The target was GrlR, a negative regulator of type III secretion from Pseudomonadota.

Target sequence: MTVEALWSVEFVSNAGDVGAGVAIFENGNIYGGDGTYYYTGKYKIANSQVDATVKVVHYAGQPLSIFGHDPQPFDLTIGGPVSDSVMNLAGIRMDDVSKHMGLRLTKRAELP

Starting nanobody, numbered sequentially rather than by an antibody scheme: EVQLVESGGGLVQAGGSLRLSCVASGIDVSRSFLAWYRQPPGNERDWVATIYRSKTVYADSVKGRFTVSRDNAKNTLYLQMNSLEPEDTATYYCWDYFRFIWGQGTLVTVSS

Predicted structure:
Amino acid sequence: MTVEALWSVEFVSNAGDVGAGVAIFENGNIYGGDGTYYYTGKYKIANSQVDATVKVVHYAGQPLSIFGHDPQPFDLTIGGPVSDSVMNLAGIRMDDVSKHMGLRLTKRAELP
Amino acid sequence: EVQLVESGGGLVQAGGSLRLSCVASGIDVSRSFLAWYRQPPGNERDWVATIYRSKTVYADSVKGRFTVSRDNAKNTLYLQMNSLEPEDTATYYCWDYFRFIWGQGTLVTVSS
């Protein structure tokens, strides 16, 4: 499982807003967050592609995501090619596909 | 090296049509997360349309008038623009969400 690690995440929404966070991929699960939202989800890998579903939940600060005012939880479908060091993935809101983003994940640490 | 090159811009009268091209090198358009953006004179870049896998989404301002498509054999992304309005005047850019790269842009001017 080459994707099992702690990753930094940089993301750019289709509105041009940027953000960053961290995520852990471990045993088919995703855990992570930033200063405002936390993330939980599941992933699968097949044919050198990752596919994931991630729930995003406000926990602190202003409920402003890279998509705007988001006080309620929302779900993302995430997918793209796997890599050992950098993964470039698509993120799409399940409730509104017109809200989407690019994600750049960079491997930062192996899991203990 | 990854490169995106837009072409097909020009001067067109209101109500007219244009097709823009974005030729890619160093990436496979069929497996990429690609979008068209536009930058009206003196303004920020605005999202226009996105294509990923077999799905397309459009900004409300262009729905029903613009169609994004691709030709995998030519490794080219297209934007078919119909029923053009003066408010569509902008430099149009191709964007790769996976690699965070822009093309150089192609200018579209719609005269009244």
């Amino acid at each position: 499982m080459t994707v099992e690690a702690l990753w930094s995440v940089e993301f750019v929404s289709n509105a041009g807003d940027v953000g960053a966070g961290v995520a852990i991929f471990e045993n088919g699960n995703i855990y992570g967050g930033d200063g405002t939202y936390y993330y939980t989800g599941k992933y699968k890998i097949a044919n050198s592609q990752v596919d994931a579903t991630v729930k995003v939940v406000h926990y602190a600060g202003q409920p402003l995501s890279i998509f705007g005012h988001d006080p309620q939880p929302f779900d993302l479908t995430i997918g793209g090619p796997v890599s050992d060091s950098v993964m470039n993935l698509a993120g799409i809101r399940m409730d509104d596909v017109s809200k989407h983003m690019g994600l750049r994940l960079t491997k930062r640490a192996e899991l203990p | 090296e990854v490169q995106l090159v837009e072409s097909g811009g020009g001067l067109v009268q209101a109500g007219g049509s244009l097709r823009l091209s974005c030729v890619a090198s160093g990436i496979d358009v069929s497996r990429s997360f690609l979008a068209w953006y536009r930058q009206p004179p003196g303004n920020e870049r605005d999202w226009v349309a996105t294509i990923y896998r077999s799905k397309t989404v459009y900004a409300d301002s262009v729905k029903g008038r613009f169609t994004v498509s691709r030709d995998n054999a030519k490794n080219t992304l297209y934007l078919q623009m119909n029923s053009l309005e003066p408010e569509d005047t902008a430099t149009y850019y191709c964007w790769d969400y996976f690699r965070f790269i822009w093309g150089q842009g192609t200018l579209v001017t719609v005269s009244s």

Every structure and outcome here was computed, and none was measured.

The first trial changed the binder's tyrosine 97 to phenylalanine and phenylalanine 100 to tryptophan, both in CDR3. The pair far outperformed the starting design in silico and became the incumbent. Phe97 kept the tyrosine's contacts with target Asn14, His100 and Gly102 but left Met101. Trp100 still met target Val12 and Arg104, exchanging Gly102 and Leu103 for Glu10 and Phe11. Its broader ring plausibly covered that strand better, although this trial could not apportion the gain.

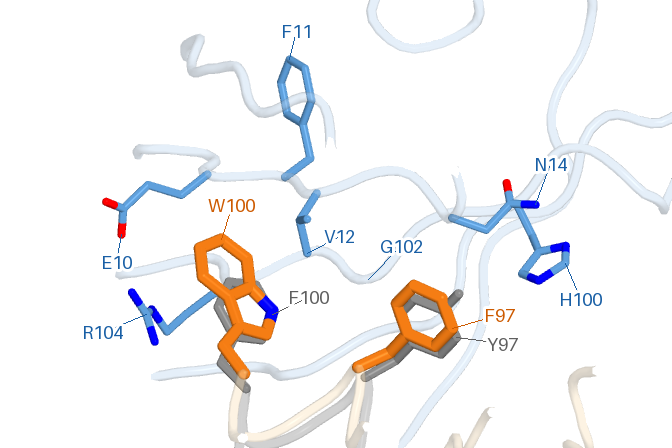
Tyrosine 97 to phenylalanine and phenylalanine 100 to tryptophan, with old side chains gray, new ones orange, and target residues including Glu10, Val12, Asn14 and His100 blue. In every panel, a dashed line is a polar contact in that particular model; the text goes by what most predictions agree on, which may be fewer bonds.

Trial 2, arginine 99 to asparagine in CDR3, was predicted to improve binding and was carried forward. The arginine had no steady partner in the incumbent, and the asparagine only grazed target Arg104. Removing a positive charge near that arginine may have helped, but the contacts offered no clear explanation.

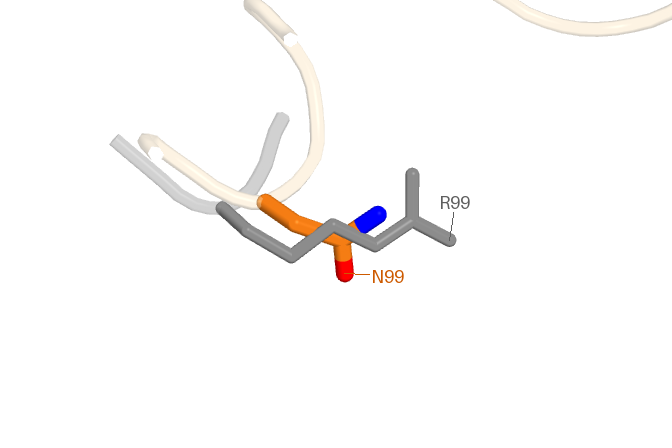
Arginine 99 to asparagine, with no target residue near enough to draw.

Changing CDR3 phenylalanine 98 to alanine in trial 3 was expected to hurt badly. The ring had rested against target Asn88, Leu89 and Ala90, and without it the complex could not be modelled reliably. A methyl group probably left too much of that patch uncovered.

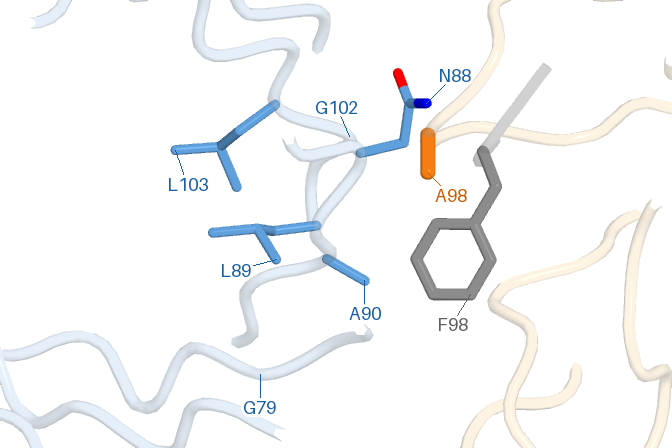
Phenylalanine 98 to alanine, beside target Asn88, Leu89 and Ala90.

Trial 4 changed threonine 50 to valine in CDR2, and the variant severely underperformed in silico. The threonine had both touched and hydrogen-bonded to target His100; the valine design had no dependable placement. Valine is similar in shape but lacks the hydroxyl, which suggested that the hydrogen bond mattered.

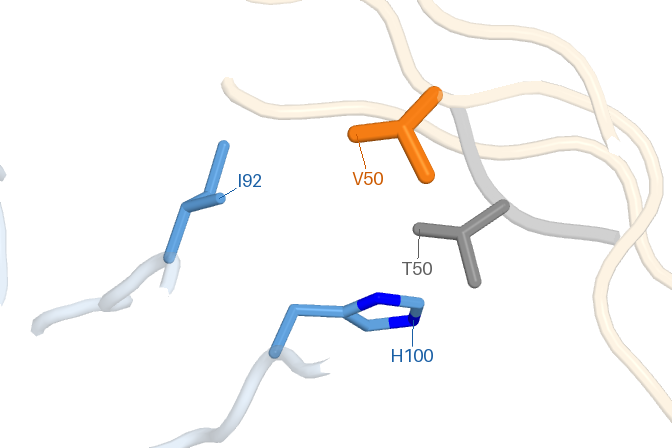
Threonine 50 to valine, near target Ile92 and His100.

In trial 5, tryptophan 100 to glutamate was predicted to impair binding greatly. The indole had spanned target Glu10, Phe11, Val12 and Arg104, whereas the glutamate left the binder's position uncertain. Lost ring surface and a negative charge near target Glu10 probably outweighed any attraction to Arg104.

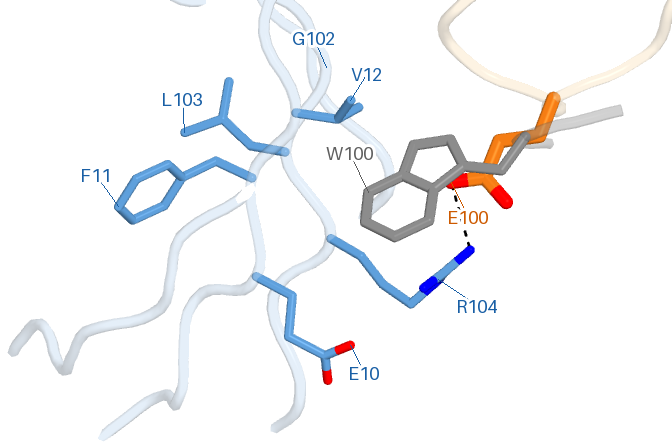
Tryptophan 100 to glutamate, beside target Glu10, Phe11, Val12 and Arg104.

Trial 6 returned phenylalanine 97 to tyrosine and underperformed the incumbent in silico by a wide margin. The tyrosine kept the same target neighbours and added Met101, but binder Trp100 lost target Phe11 and binder Arg53 lost a hydrogen bond to target Gln49. The site seemed to accommodate the hydroxyl poorly, implying that Phe97 had contributed to the first trial's gain.

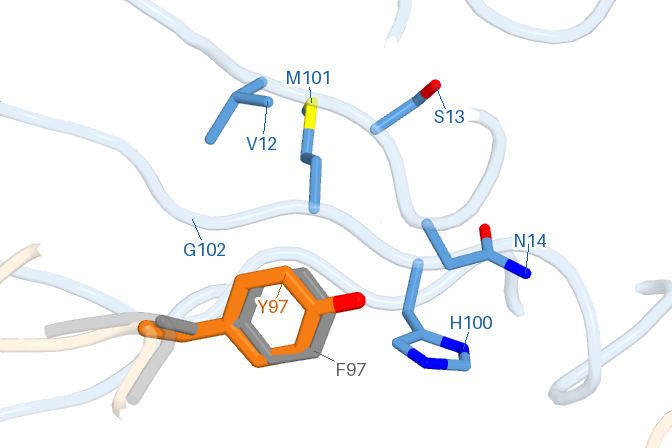
Phenylalanine 97 to tyrosine, among target Asn14, His100, Met101 and Gly102.

Lysine 55 to leucine, the CDR2 mutation of trial 7, was expected to help and joined the incumbent. Where the lysine had made no lasting contact, the leucine settled against target Ile92 and Val97. These nonpolar side chains likely suited a hydrocarbon partner better than a flexible, charged one.

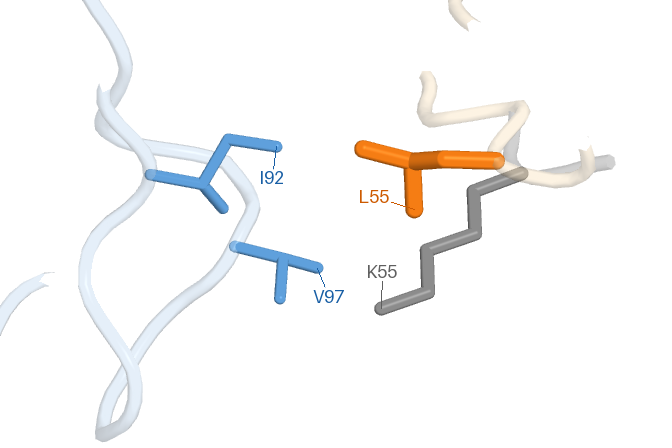
Lysine 55 to leucine, next to target Ile92 and Val97.

Trial 8 changed arginine 31 to histidine in CDR1, left predicted binding essentially unchanged, and was not kept. The arginine had only brushed target Gln49 and the histidine found no stable partner, so little seemed to be at stake.

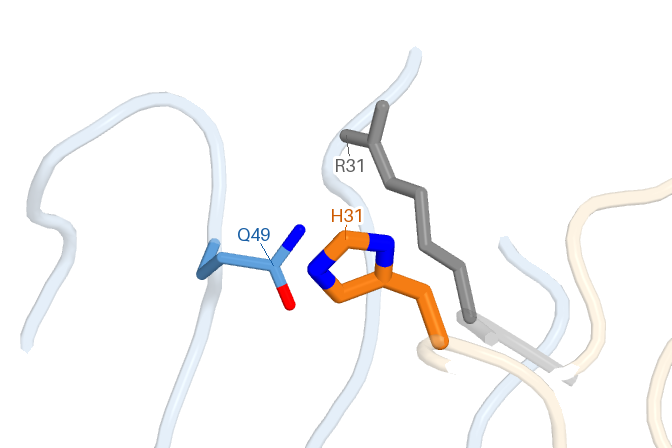
Arginine 31 to histidine, near target Gln49.

Trial 9 combined threonine 56 to leucine with tryptophan 100 to phenylalanine and underperformed in silico. Neither residue at CDR2 position 56 engaged the target steadily. Phe100 retained only target Val12, and binder Tyr52 lost its hydrogen bond to the backbone of target Gly79. The smaller ring was the likelier cause, though the mutations were not separated.

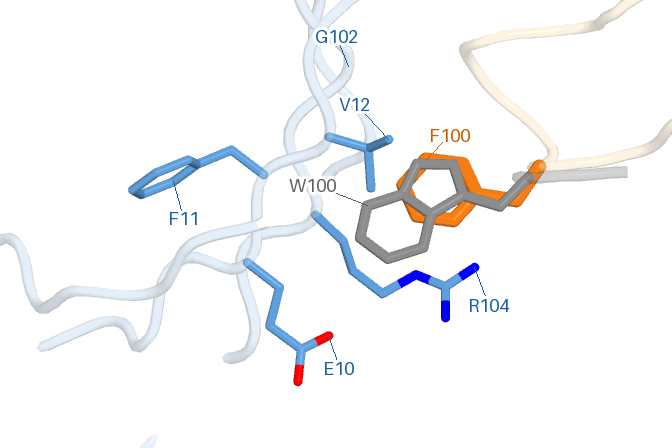
Tryptophan 100 to phenylalanine, beside target Glu10, Phe11, Val12 and Arg104.

Together, tyrosine 52 to methionine and phenylalanine 97 to leucine were predicted to impair binding severely in trial 10. No trustworthy complex emerged. Methionine could not reproduce the tyrosine's hydrogen bond to target Gly79, and leucine removed the ring beside target Asn14, His100 and Gly102. Either loss might have been responsible.

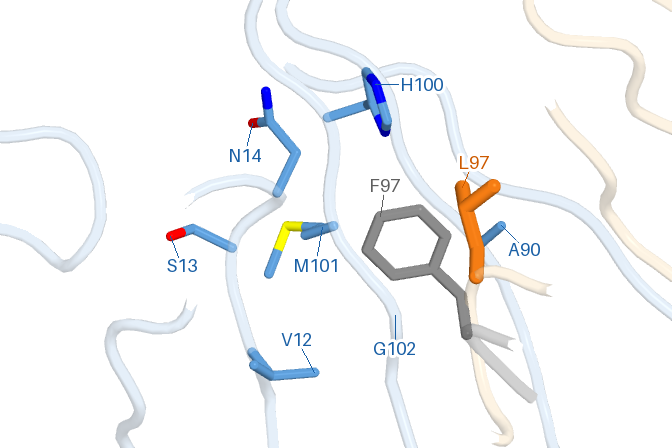
Phenylalanine 97 to leucine, near target Asn14, His100 and Gly102.

Trial 11 paired tyrosine 52 to glutamate with asparagine 99 to isoleucine, which was expected to hurt greatly. The tyrosine's bond to target Gly79 and its packing against Ala90 gave way to faint contact with Ala90 and Ile92, a nonpolar setting for a carboxylate. Ile99 skimmed target Asn88 instead of Arg104. Binder Trp47 also lost target Ser98, and binder Arg53 its bond to Gln49. The glutamate was the more obvious suspect but was not tested alone.

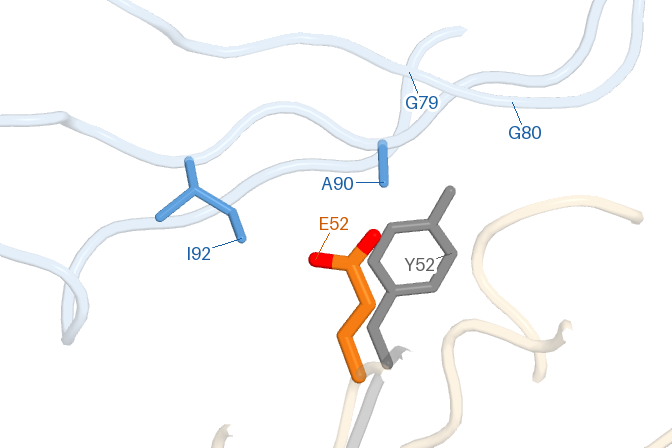
Tyrosine 52 to glutamate, near target Gly79, Ala90 and Ile92.

With phenylalanine 97 to tyrosine and phenylalanine 98 to leucine, trial 12 heavily underperformed in silico. Both positions kept their partners, and Leu98 added a backbone hydrogen bond to target Asn88, but the binder's CDR2 lost its hydrogen bonds to target Gly79 and Gln49. Tyr97 had already been costly alone, so the leucine's effect remained unclear.

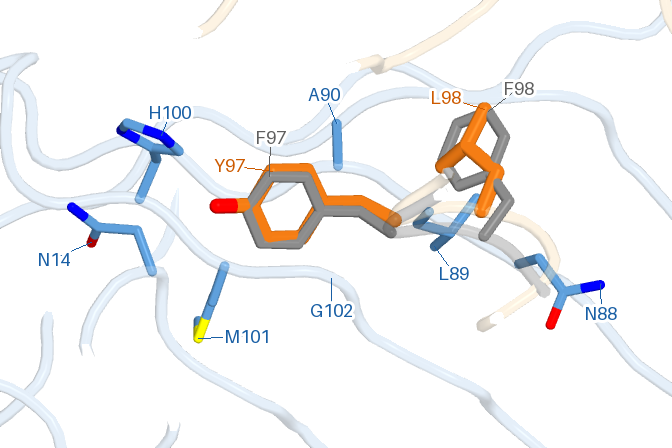
Phenylalanine 97 to tyrosine and phenylalanine 98 to leucine, with target Asn14, Asn88, Ala90 and His100.

Trial 13 made phenylalanine 97 to leucine alone, and the mutation was predicted to impair binding sharply. The fit against target Asn14, His100 and Gly102 gave way to an unreliable model. Hydrophobicity was apparently not enough where a flat ring could lie close to a glycine. This mutation could by itself have accounted for trial 10.

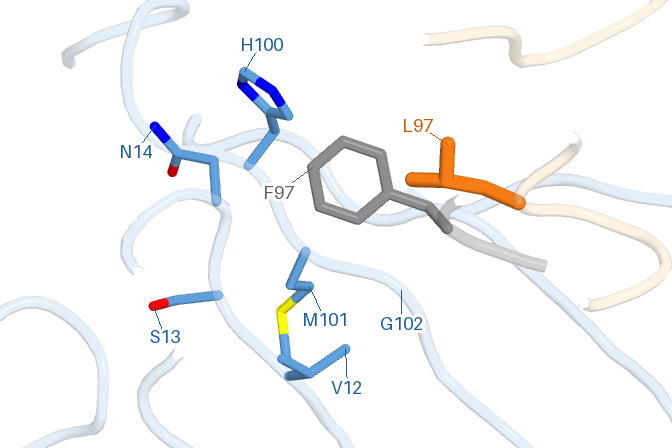
Phenylalanine 97 to leucine, among target Val12, Asn14, His100 and Gly102.

Phenylalanine 33 to tyrosine in CDR1, together with asparagine 99 to valine, was expected to hurt in trial 14. Tyr33 stayed against target Ala90, His100 and Met101 and hydrogen-bonded to the Met101 backbone, while Val99 formed a backbone hydrogen bond to target Arg104. However, binder Tyr52 lost its bond to target Gly79 and binder Leu55 left target Ile92. The new bonds may have come at CDR2's expense, though neither mutation could be singled out.

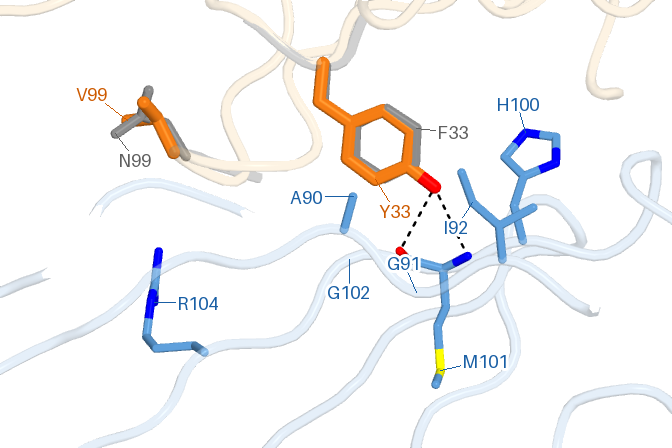
Phenylalanine 33 to tyrosine and asparagine 99 to valine, with target Ala90, His100, Met101 and Arg104.

Trial 15, valine 57 to histidine in CDR2, greatly underperformed in silico. The valine had nestled against target Val97 and Ser98, and the histidine design could not be positioned with confidence. The larger, more polar ring may have crowded this loop.

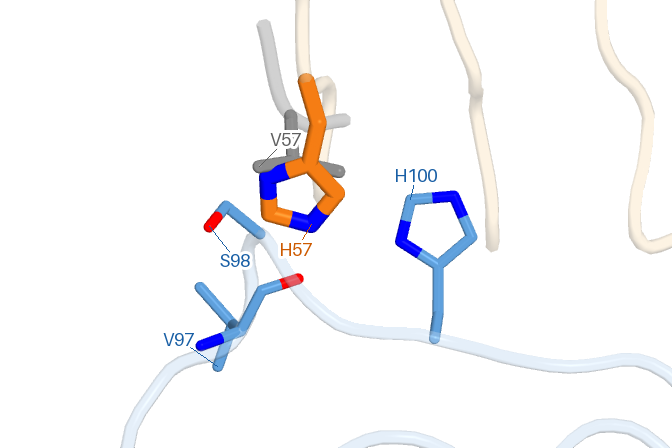
Valine 57 to histidine, beside target Val97, Ser98 and His100.

In trial 16, phenylalanine 98 to valine was predicted to impair binding substantially. The valine held target Asn88 but lost Leu89 and Ala90, and a new contact between binder Phe97 and target Met101 did not compensate. Like alanine, valine seemed too short for this patch.

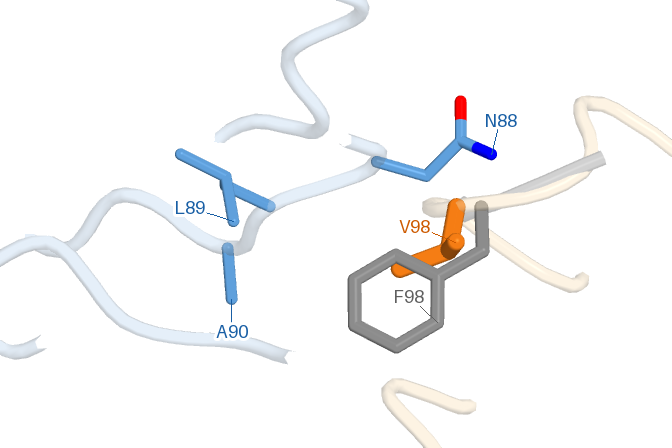
Phenylalanine 98 to valine, beside target Asn88, Leu89 and Ala90.

Trial 17 joined leucine 55 to arginine with phenylalanine 97 to leucine and was expected to hurt severely. No convincing arrangement was found. Arginine put a charge where leucine had met target Ile92 and Val97, but Leu97 alone had been similarly disruptive, so the arginine could not be judged.

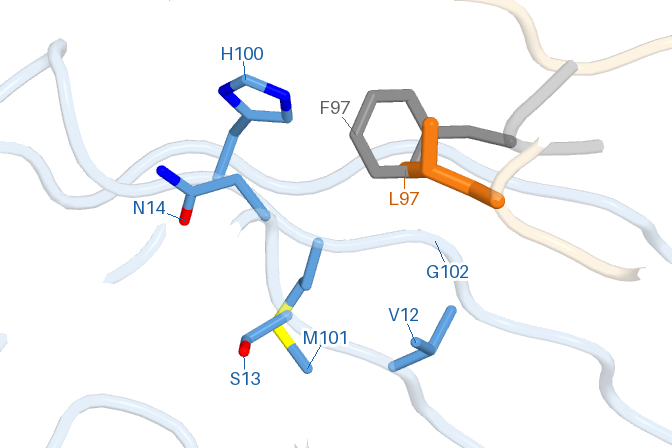
Phenylalanine 97 to leucine, near target Asn14, His100 and Gly102.

Arginine 53 to tyrosine in CDR2 performed about level with the incumbent in silico in trial 18 and was not adopted. The arginine's salt bridge to target Asp51 and hydrogen bond to Gln49 vanished, with no steady contact replacing them. Those polar interactions apparently added little, perhaps because water competed for them.

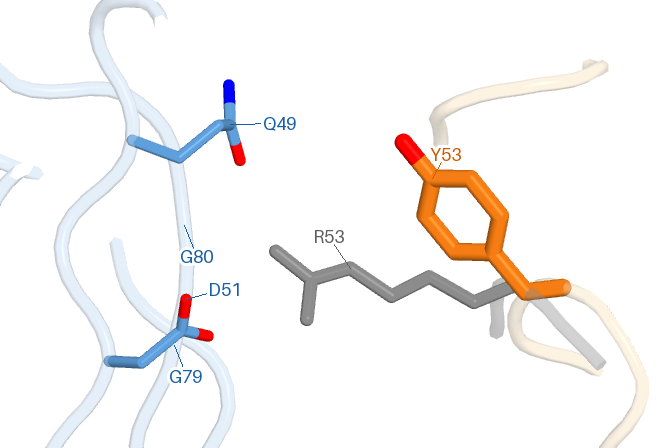
Arginine 53 to tyrosine, near target Gln49 and Asp51.

The best design was the incumbent from trial 7, carrying Leu55, Phe97, Asn99 and Trp100. It far outperformed the starting nanobody in silico, and its interface was modelled with confidence.

Final sequence: EVQLVESGGGLVQAGGSLRLSCVASGIDVSRSFLAWYRQPPGNERDWVATIYRSLTVYADSVKGRFTVSRDNAKNTLYLQMNSLEPEDTATYYCWDFFNWIWGQGTLVTVSS

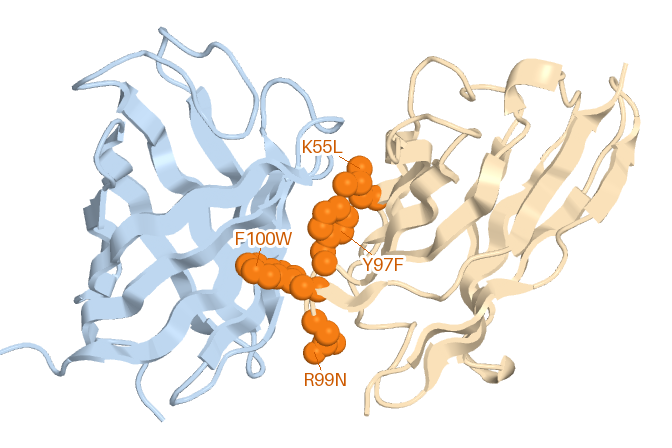
The final complex, with the target pale blue, the binder pale orange and the mutated side chains as orange spheres.

The predictions favored a binder anchored by CDR3 aromatics: Phe97 against target Asn14, His100 and Gly102, Phe98 over target Asn88 to Ala90, and Trp100 across target Glu10 to Val12 and Arg104. In CDR2 they favored the Thr50 hydroxyl for target His100 and the aliphatic Leu55 and Val57 around target Ile92, Val97 and Ser98. Binder Phe33 and Tyr52 both met target Ala90 and seemed worth retaining, although each was changed only alongside another mutation. Framework Tyr37 and Trp47 contacted target Asn14 but went untested. Asparagine was preferred to arginine at binder position 99, while positions 31 and 53 each tolerated a substitution. The binder changes to avoid, on these predictions, were tyrosine or leucine at 97, small side chains at 98, glutamate at 100, valine at 50 and histidine at 57.